Client: The target is the S1 motif domain of exoribonuclease 2 from Buchnera aphidicola subsp. Cinara cedri.

Target sequence: KKKYQANIIDISKGGIKARLLKTGAYIFIPVTYIHKIRHELNLNSEKGIIYIKNKIYYKVSDIIIVSLLKINNGNKKIIATMI

Starting nanobody: QVQLVESGGGLVQPGGSLRLSCAASGFDYEEEFVLEMGWFRQAPGQGLEAVAAIAILIGETYYADSVKGRFTISRDNSKNTLYLQMNSLRAEDTAVYYCAADIISDHDFFNPKFYWGQGTLVTVSS

Folding the sequences together gives this model.
């Protein structure tokens, strides 16, 4: 699958909002698509940090690698998954 | 408005099988994207337990340890129906089973909404 680099802008209870580095487009990575084992994942939206097995794994400003899953017509709404 | 309706519950003996169905309706396919569908259960006096789920866009499945190897989640996109095949049933599987869906809307793209059905009772008893 084609891989893209993105910068994490915000972390919320619903997932990660990020921007593609190449185009500046916003993408959304829902919680379901961050990590397979949901109970291992803890999102702290106030700190902008995601923990996996109690270890810091993602934080706001990180560069991540994603695949794009769904692009709405007009390229304005993009759902992505962690690789 | 999205509605989830479960069916297929009932009384079954230990070791038996049941197949639960969840019909989804009121879905606006142009503006709404189903991210995940799954099954939860609640036994009398117990908290809510996630049983099985499928991440729709990638096709990956999750099962609680207590049901692995016995239960199978599946979906028929053409009928907009989610299934839970429950085999080798045990008394501790007795619960109300709820279908649930995590759905993202175009107009509130970063805030997925979680929808629940009314539940269907499964009783496993001699």
């Amino acid at each position: 699958k084609k891989k893209y680099q993105a910068n994490i802008i915000d972390i919320s209870k619903g997932g990660i909002k990020a921007r593609l580095l190449k185009t500046g487009a916003y993408i959304f990575i829902p919680v379901t698509y961050i990590h397979k084992i949901r109970h291992e994942l803890n999102l702290n939206s106030e700190k902008g940090i995601i923990y996996i097995k109690n270890k810091i794994y993602y934080k706001v400003s990180d560069i991540i690698i994603v695949s794009l899953l769904k692009i709405n017509n007009g390229n304005k709404k993009i759902i992505a998954t962690m690789i | 408005q999205v509605q989830l309706v479960e069916s297929g519950g009932g009384l079954v003996q230990p070791g038996g099988s049941l197949r639960l169905s969840c019909a989804a309706s009121g879905f606006d396919y142009e503006e709404e994207f189903v991210l995940e569908m799954g099954w939860f259960r609640q036994a009398p006096g117990q908290g809510l337990e996630a049983v099985a789920a499928i991440a729709i866009l990638i096709g990956e499945t999750y099962y609680a340890d207590s049901v692995k190897g016995r239960f199978t989640i599946s979906r028929d996109n053409s009928k907009n129906t989610l299934y839970l095949q429950m085999n080798s049933l045990r008394a501790e599987d007795t619960a109300v089973y709820y279908c649930a869906a995590d759905i993202i809307s175009d107009h509130d793209f970063f805030n997925p909404k979680f929808y629940w059905g009314q539940g269907t009772l499964v009783t496993v008893s001699s």

Consultant: All structures and binding outcomes here are computed predictions, not assay measurements.

Client: Numbering each chain sequentially, where does the nanobody with I56->T, F109->M and F110->I land relative to the start?

Consultant: Far below it, with no reliable predicted pose. In the start, our incumbent, CDR3's F109 rests against target F28, K77, I78 and I79, and its neighbor F110 against target K17 and F28. CDR2's I56 only grazes target Y33. Losing the two rings is the likeliest cause, though the replacements come together.

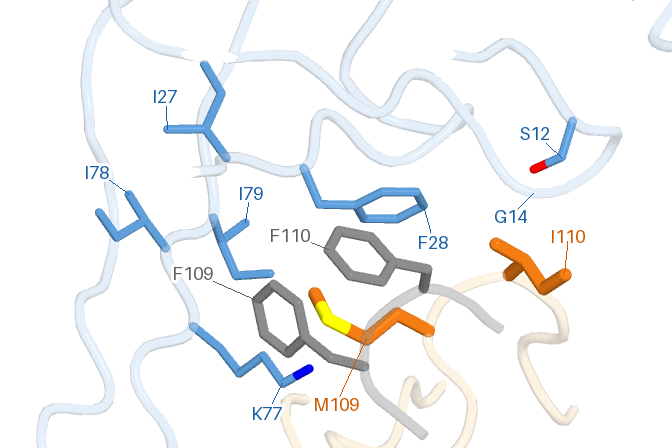
F109->M and F110->I near target F28, K77, I78 and I79, with old side chains gray, new ones orange and target residues blue. These views use one predicted model apiece and draw its polar contacts as dashes; some don't hold up in repeat predictions, and the text doesn't count them.

Client: What happens to binding if we go with E36->H?

Consultant: Predicted binding gets weaker. E36 in CDR1 hydrogen-bonds to target T32 and forms a salt bridge with target R38. Histidine lacks the negative charge, which may be why this design has no dependable pose.

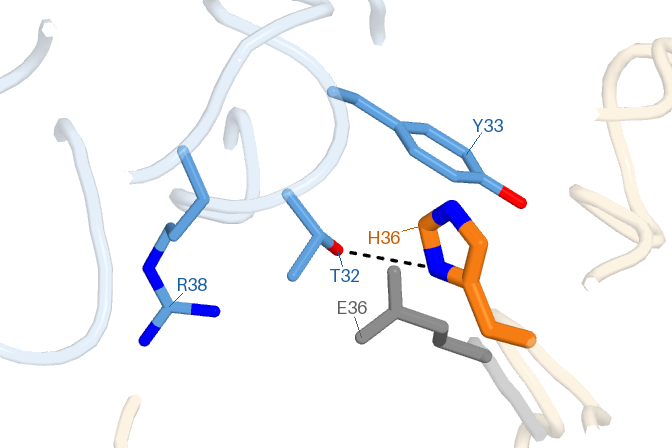
E36->H beside target T32, Y33 and R38.

Client: Following F33->K, D102->Y and F110->M, how does the binder compare with the incumbent?

Consultant: It is predicted to bind comparably, so the start stays. CDR1 position 33 trades target K70, N72 and I79 for I71. In CDR3, Y102 lies against target V31 and T32, where aspartate hardly reaches, and M110 retains target K17 and F28. Gains and losses may cancel.

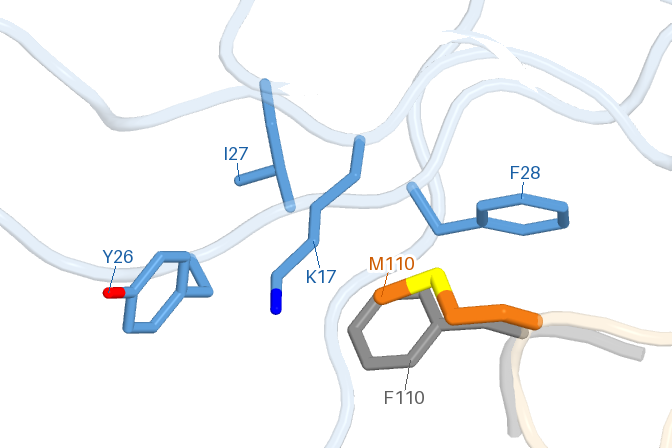
F110->M beside target K17 and F28.

Client: Where does the F109->R design land?

Consultant: Far below the incumbent in the predictions, without a credible pose. This isolates binder position 109. Its ring fits among target F28, I78, I79 and K77, a largely nonpolar patch that probably cannot accommodate a charged arginine.

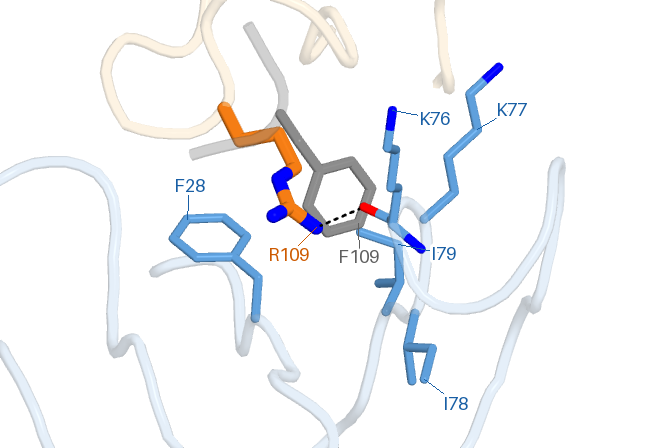
F109->R among target F28, K77, I78 and I79.

Client: What happens if we go with F110->Y?

Consultant: Predicted binding improves, making this the incumbent. Tyrosine keeps a ring against target K17 and F28 while adding a hydroxyl. Elsewhere, binder P112 gains contact with target G14, and binder E36 loses its salt bridge. No new hydrogen bond appears, so the contacts don't fully explain the gain.

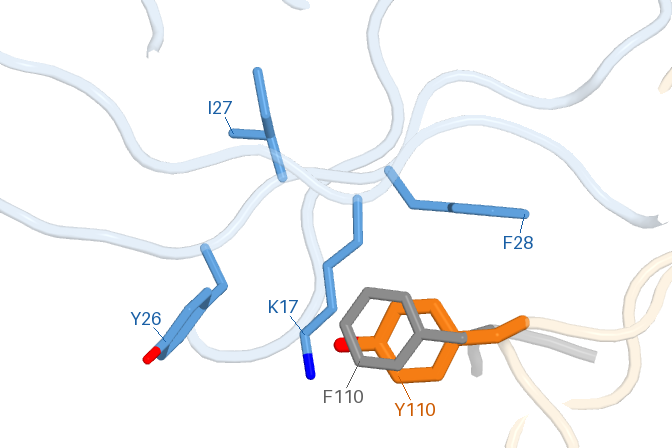
F110->Y beside target K17 and F28.

Client: Following L35->I, L57->V and Y110->F, how does the binder compare?

Consultant: It is predicted to bind worse. CDR1's I35 preserves leucine's contacts. In CDR2, the shorter V57 keeps target L69 but loses target I79 and Y33, including a backbone hydrogen bond to that tyrosine. Both this and undoing the favorable binder Y110 plausibly contribute.

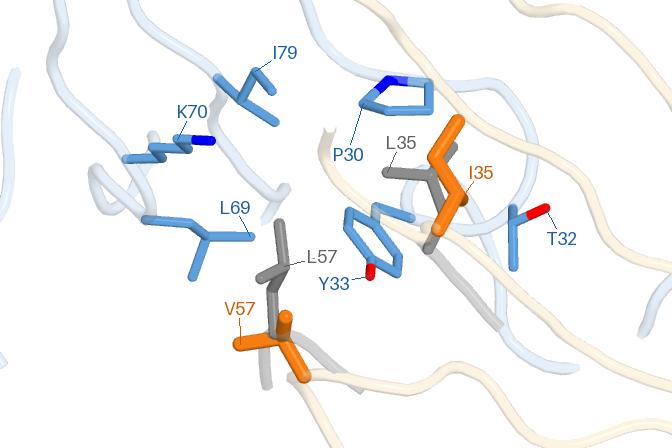
L35->I and L57->V near target P30, Y33, L69 and I79.

Client: Where does a design with I58->L, E60->Y and Y110->F land?

Consultant: Below the incumbent, as modelled. In CDR2, L58 still meets target Y33, L69 and T81, and Y60 leans on target K36, which the incumbent's glutamate only brushes. Binder F110 keeps its partners too. No lost contact explains the drop, although phenylalanine has already ranked below tyrosine there.

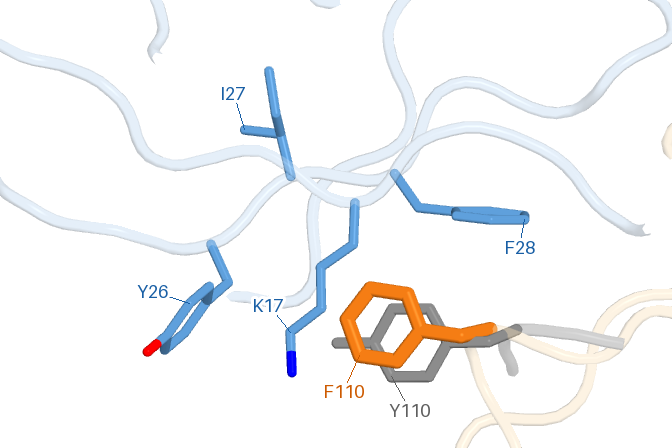
Y110->F beside target K17 and F28.

Client: What happens to binding with I56->V?

Consultant: Nothing really; the prediction is roughly unchanged, and the incumbent stays. Either side chain only skims target Y33, so one carbon fewer seems to matter little, even though binder I58 loses touch with target T81.

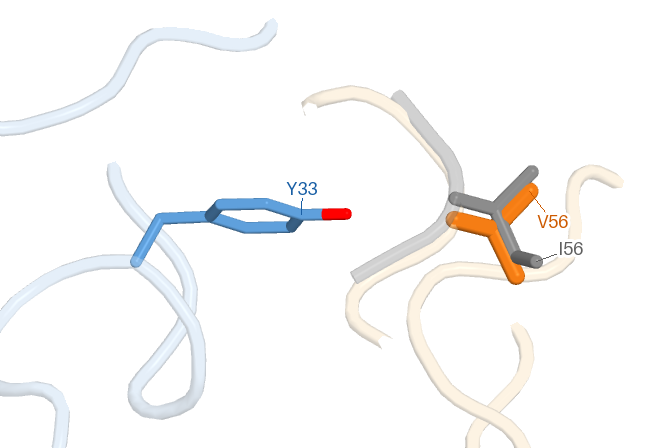
I56->V near target Y33.

Client: Following F109->L and Y110->F, how does the binder compare?

Consultant: It is predicted to bind far worse, with no trustworthy pose. The start holds a pose with F110, so suspicion falls mainly on L109. Leucine is hydrophobic, but the patch around target F28 and I79 appears to need a broad, flat ring.

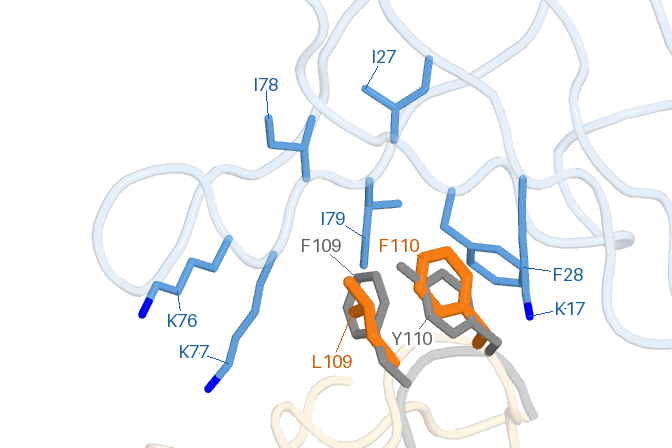
F109->L and Y110->F near target K17, F28, K77 and I79.

Client: Where does the design with A55->V and D102->F land?

Consultant: Above the incumbent in the predictions, so both replacements carry forward. CDR2's V55 offers target Y33 a larger nonpolar group, and CDR3's F102 covers target V31 and T32, which aspartate leaves mostly untouched. Binder E36 regains its salt bridge, and binder I58 reaches target I83. Fuller packing probably helps, but neither replacement can take sole credit.

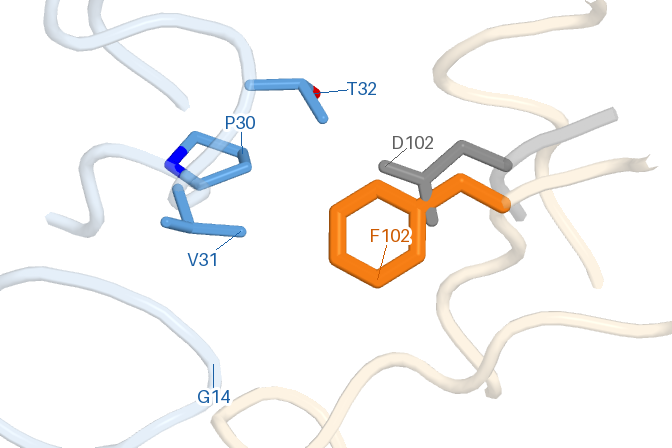
D102->F beside target P30, V31 and T32.

Client: What happens if we go with F33->T?

Consultant: Predicted binding improves, giving a new incumbent. The phenylalanine merely rests against target K70, whereas threonine hydrogen-bonds to it and touches target I79. Binder L35 also reaches that isoleucine. A small polar group seems to suit this spot, outweighing a lost salt bridge between binder D106 and target K77.

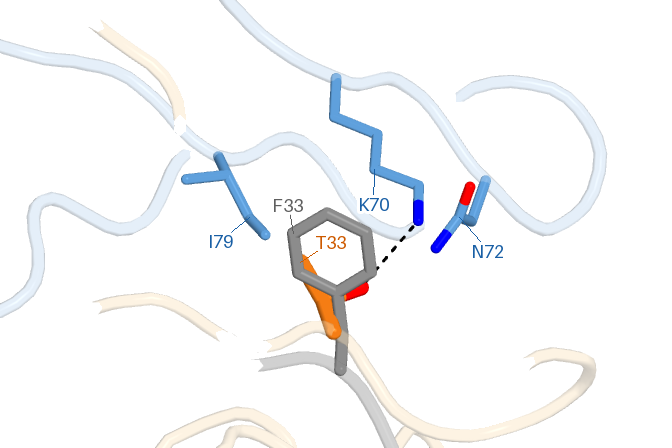
F33->T near target K70, N72 and I79.

Client: Following E36->Y and F109->Q, how does the binder compare?

Consultant: It is expected to bind far worse, and no convincing pose emerges. The acid that pairs with target R38 is gone, and a polar amide replaces the ring against target F28 and I79. Both binder positions have suffered from single replacements, so both may contribute.

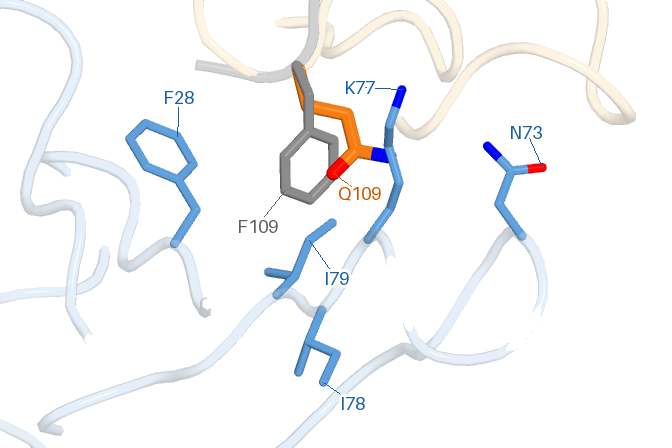
F109->Q, laid onto the earlier design's pose, near target F28, K77, I78 and I79.

Client: Where does a design with E31->R, V55->L and F114->W land?

Consultant: Above the incumbent, by prediction, and it takes over with all three. Binder L55 spans target T32 and Y33, where valine meets only the tyrosine. CDR3's W114 just brushes target T32, and CDR1 position 31 has no lasting contact either way. Hydrogen bonds also form from binder E36 to target T32 and from binder I56's backbone to target Y33. Leucine's reach is a plausible explanation, but it isn't isolated.

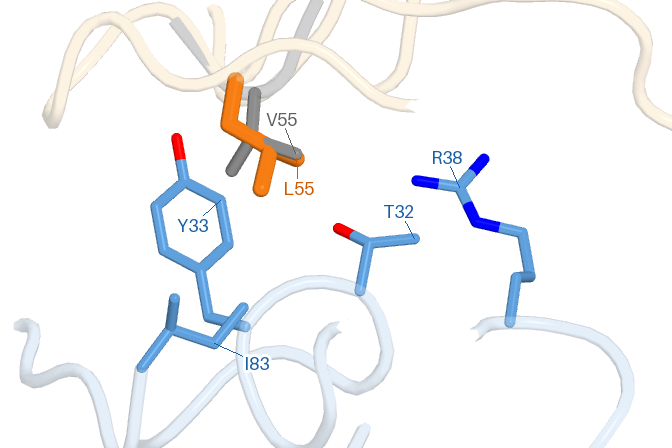
V55->L near target T32, Y33 and R38.

Client: What happens to binding with D106->L?

Consultant: It is roughly unchanged in the model, so D106 stays. This CDR3 residue makes a backbone hydrogen bond to target K77, while leucine instead lies against target N72 and K77, apparently an even trade.

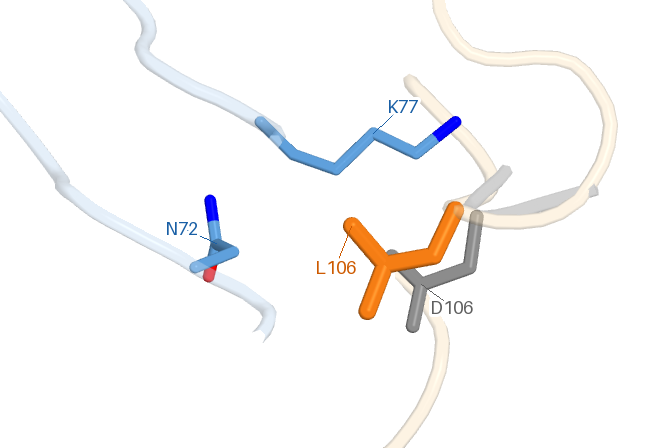
D106->L beside target N72 and K77.

Client: Following R31->F, how does the binder compare?

Consultant: It is predicted to bind comparably, and R31 remains. Neither residue holds a contact with the target, which probably explains why such different chemistry is tolerated.

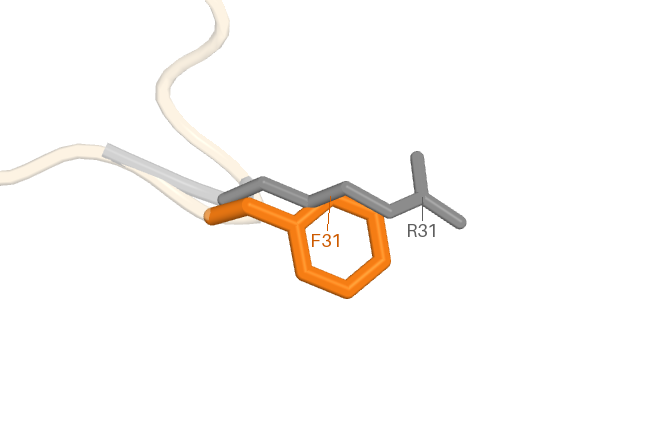
R31->F, with no target residue close enough to draw.

Client: Where does the design with L35->Y, L57->P and Y110->N land?

Consultant: Far below the incumbent, in a shifted predicted pose. Binder positions 35 and 57 both lose their backbone hydrogen bonds to target Y33, and P57 also gives up target L69 and I79. Binder N110 leaves target K17 and F28 for S12 and the K13 backbone. Tyrosine's bulk, proline's constrained backbone and the missing ring at 110 could each disturb the fit.

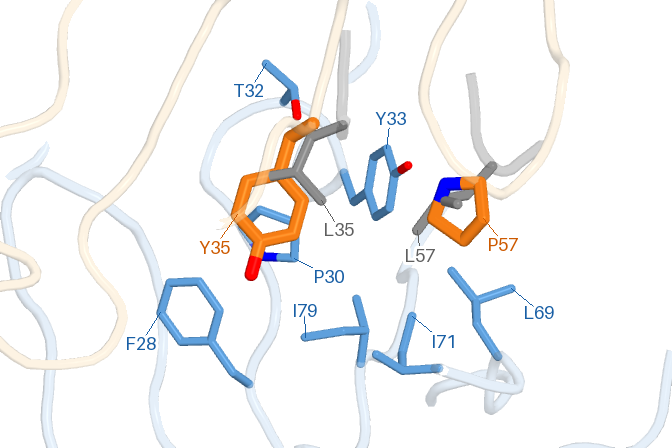
L35->Y and L57->P near target F28, P30, Y33, L69 and I79.

Client: What happens if we go with L35->I, Y62->F and P112->A?

Consultant: Predicted binding gets weaker. Binder I35 keeps leucine's contacts and CDR2's F62 still meets target R38, but CDR3's A112 loses target G14, retaining only F28. CDR2 also loosens around target T32, Y33 and L69. Proline's rigidity may matter, as may leucine's shape, since both designs containing I35 fall back, but the causes can't be separated.

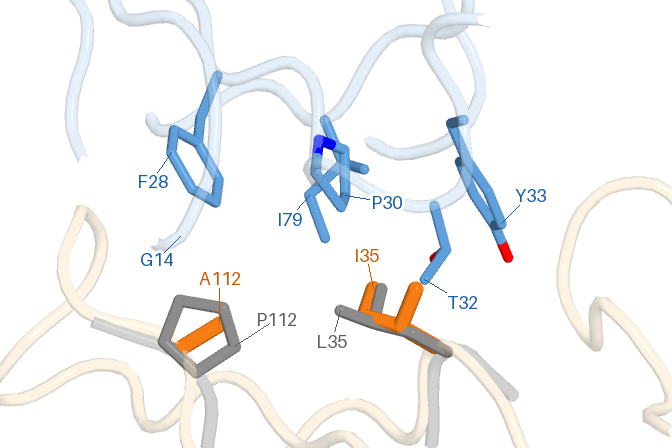
L35->I and P112->A near target G14, F28, P30 and Y33.

Client: Following R31->S and H107->D, how does the binder compare?

Consultant: Its computed binding is comparable, so the incumbent stands. Neither CDR1 position 31 nor CDR3 position 107 engages the target consistently, before or after, so the shift in charge seems to go unfelt.

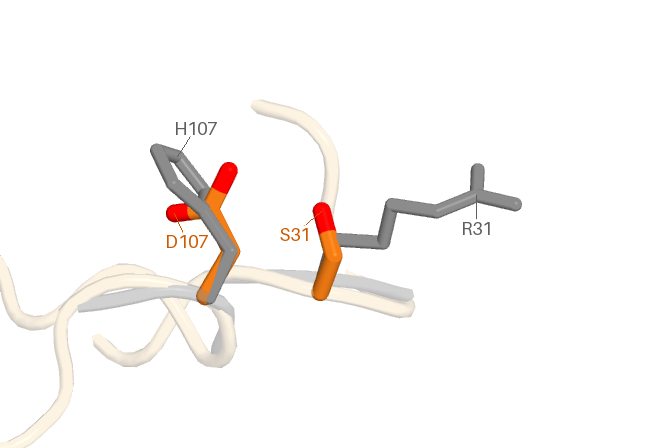
R31->S and H107->D, with no target residue near enough to show.

Client: Where does the T33->Y design land?

Consultant: On par with the incumbent in the predictions, so threonine stays. The binder's new tyrosine hydrogen-bonds to target N72 instead of K70 and still touches target I79. That suggests a hydrogen-bonding group matters more here than small size.

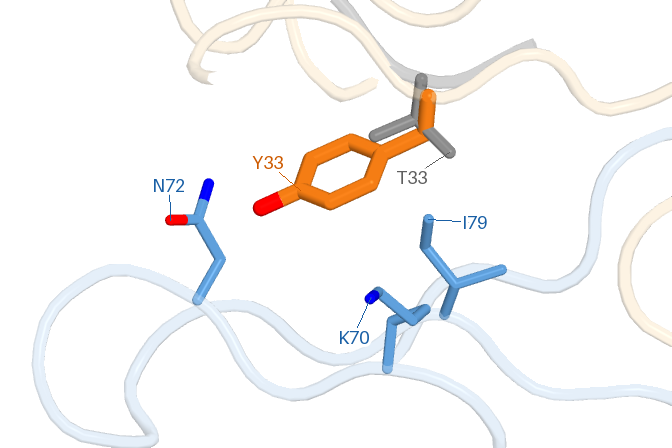
T33->Y near target K70, N72 and I79.

Client: Which design is best overall?

Consultant: The one carrying E31->R, F33->T, A55->L, D102->F, F110->Y and F114->W. It is predicted to bind far better than the start, with a confidently modelled interface.

Its sequence is: QVQLVESGGGLVQPGGSLRLSCAASGFDYERETVLEMGWFRQAPGQGLEAVAAILILIGETYYADSVKGRFTISRDNSKNTLYLQMNSLRAEDTAVYYCAAFIISDHDFYNPKWYWGQGTLVTVSS

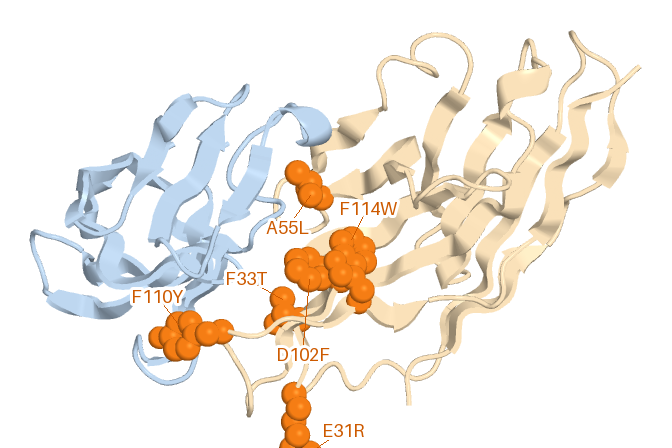
The whole final complex, with the target pale blue, the binder pale orange and side chains that differ from the start as orange spheres.

Client: What does this target want from a binder?

Consultant: The predictions favor aromatic CDR3 residues around target F28. Binder F109, against target F28, K77, I78 and I79, looks the least negotiable: every design replacing it falls far back, though only arginine is tried alone. At binder position 110, facing target K17 and F28, tyrosine beats phenylalanine. Binder I104 and P112 complete that packing.

Around target Y33, they favor nonpolar side chains: binder L35, L55, L57 and I58, supported by backbone hydrogen bonds from positions 35, 56 and 57. Nearby, binder F102 covers target V31 and T32. The evidence for these side chains comes from combined replacements.

The favored polar contacts are an acid at binder position 36, for target T32 and R38, and threonine or tyrosine at binder position 33, for target K70 or N72. Binder positions 31, 56, 106 and 107 tolerate some variation. The predictions argue against removing the ring at 109 or the charge at 36 and, less certainly, against reshaping the leucines at 35 and 57 or giving up the proline at 112.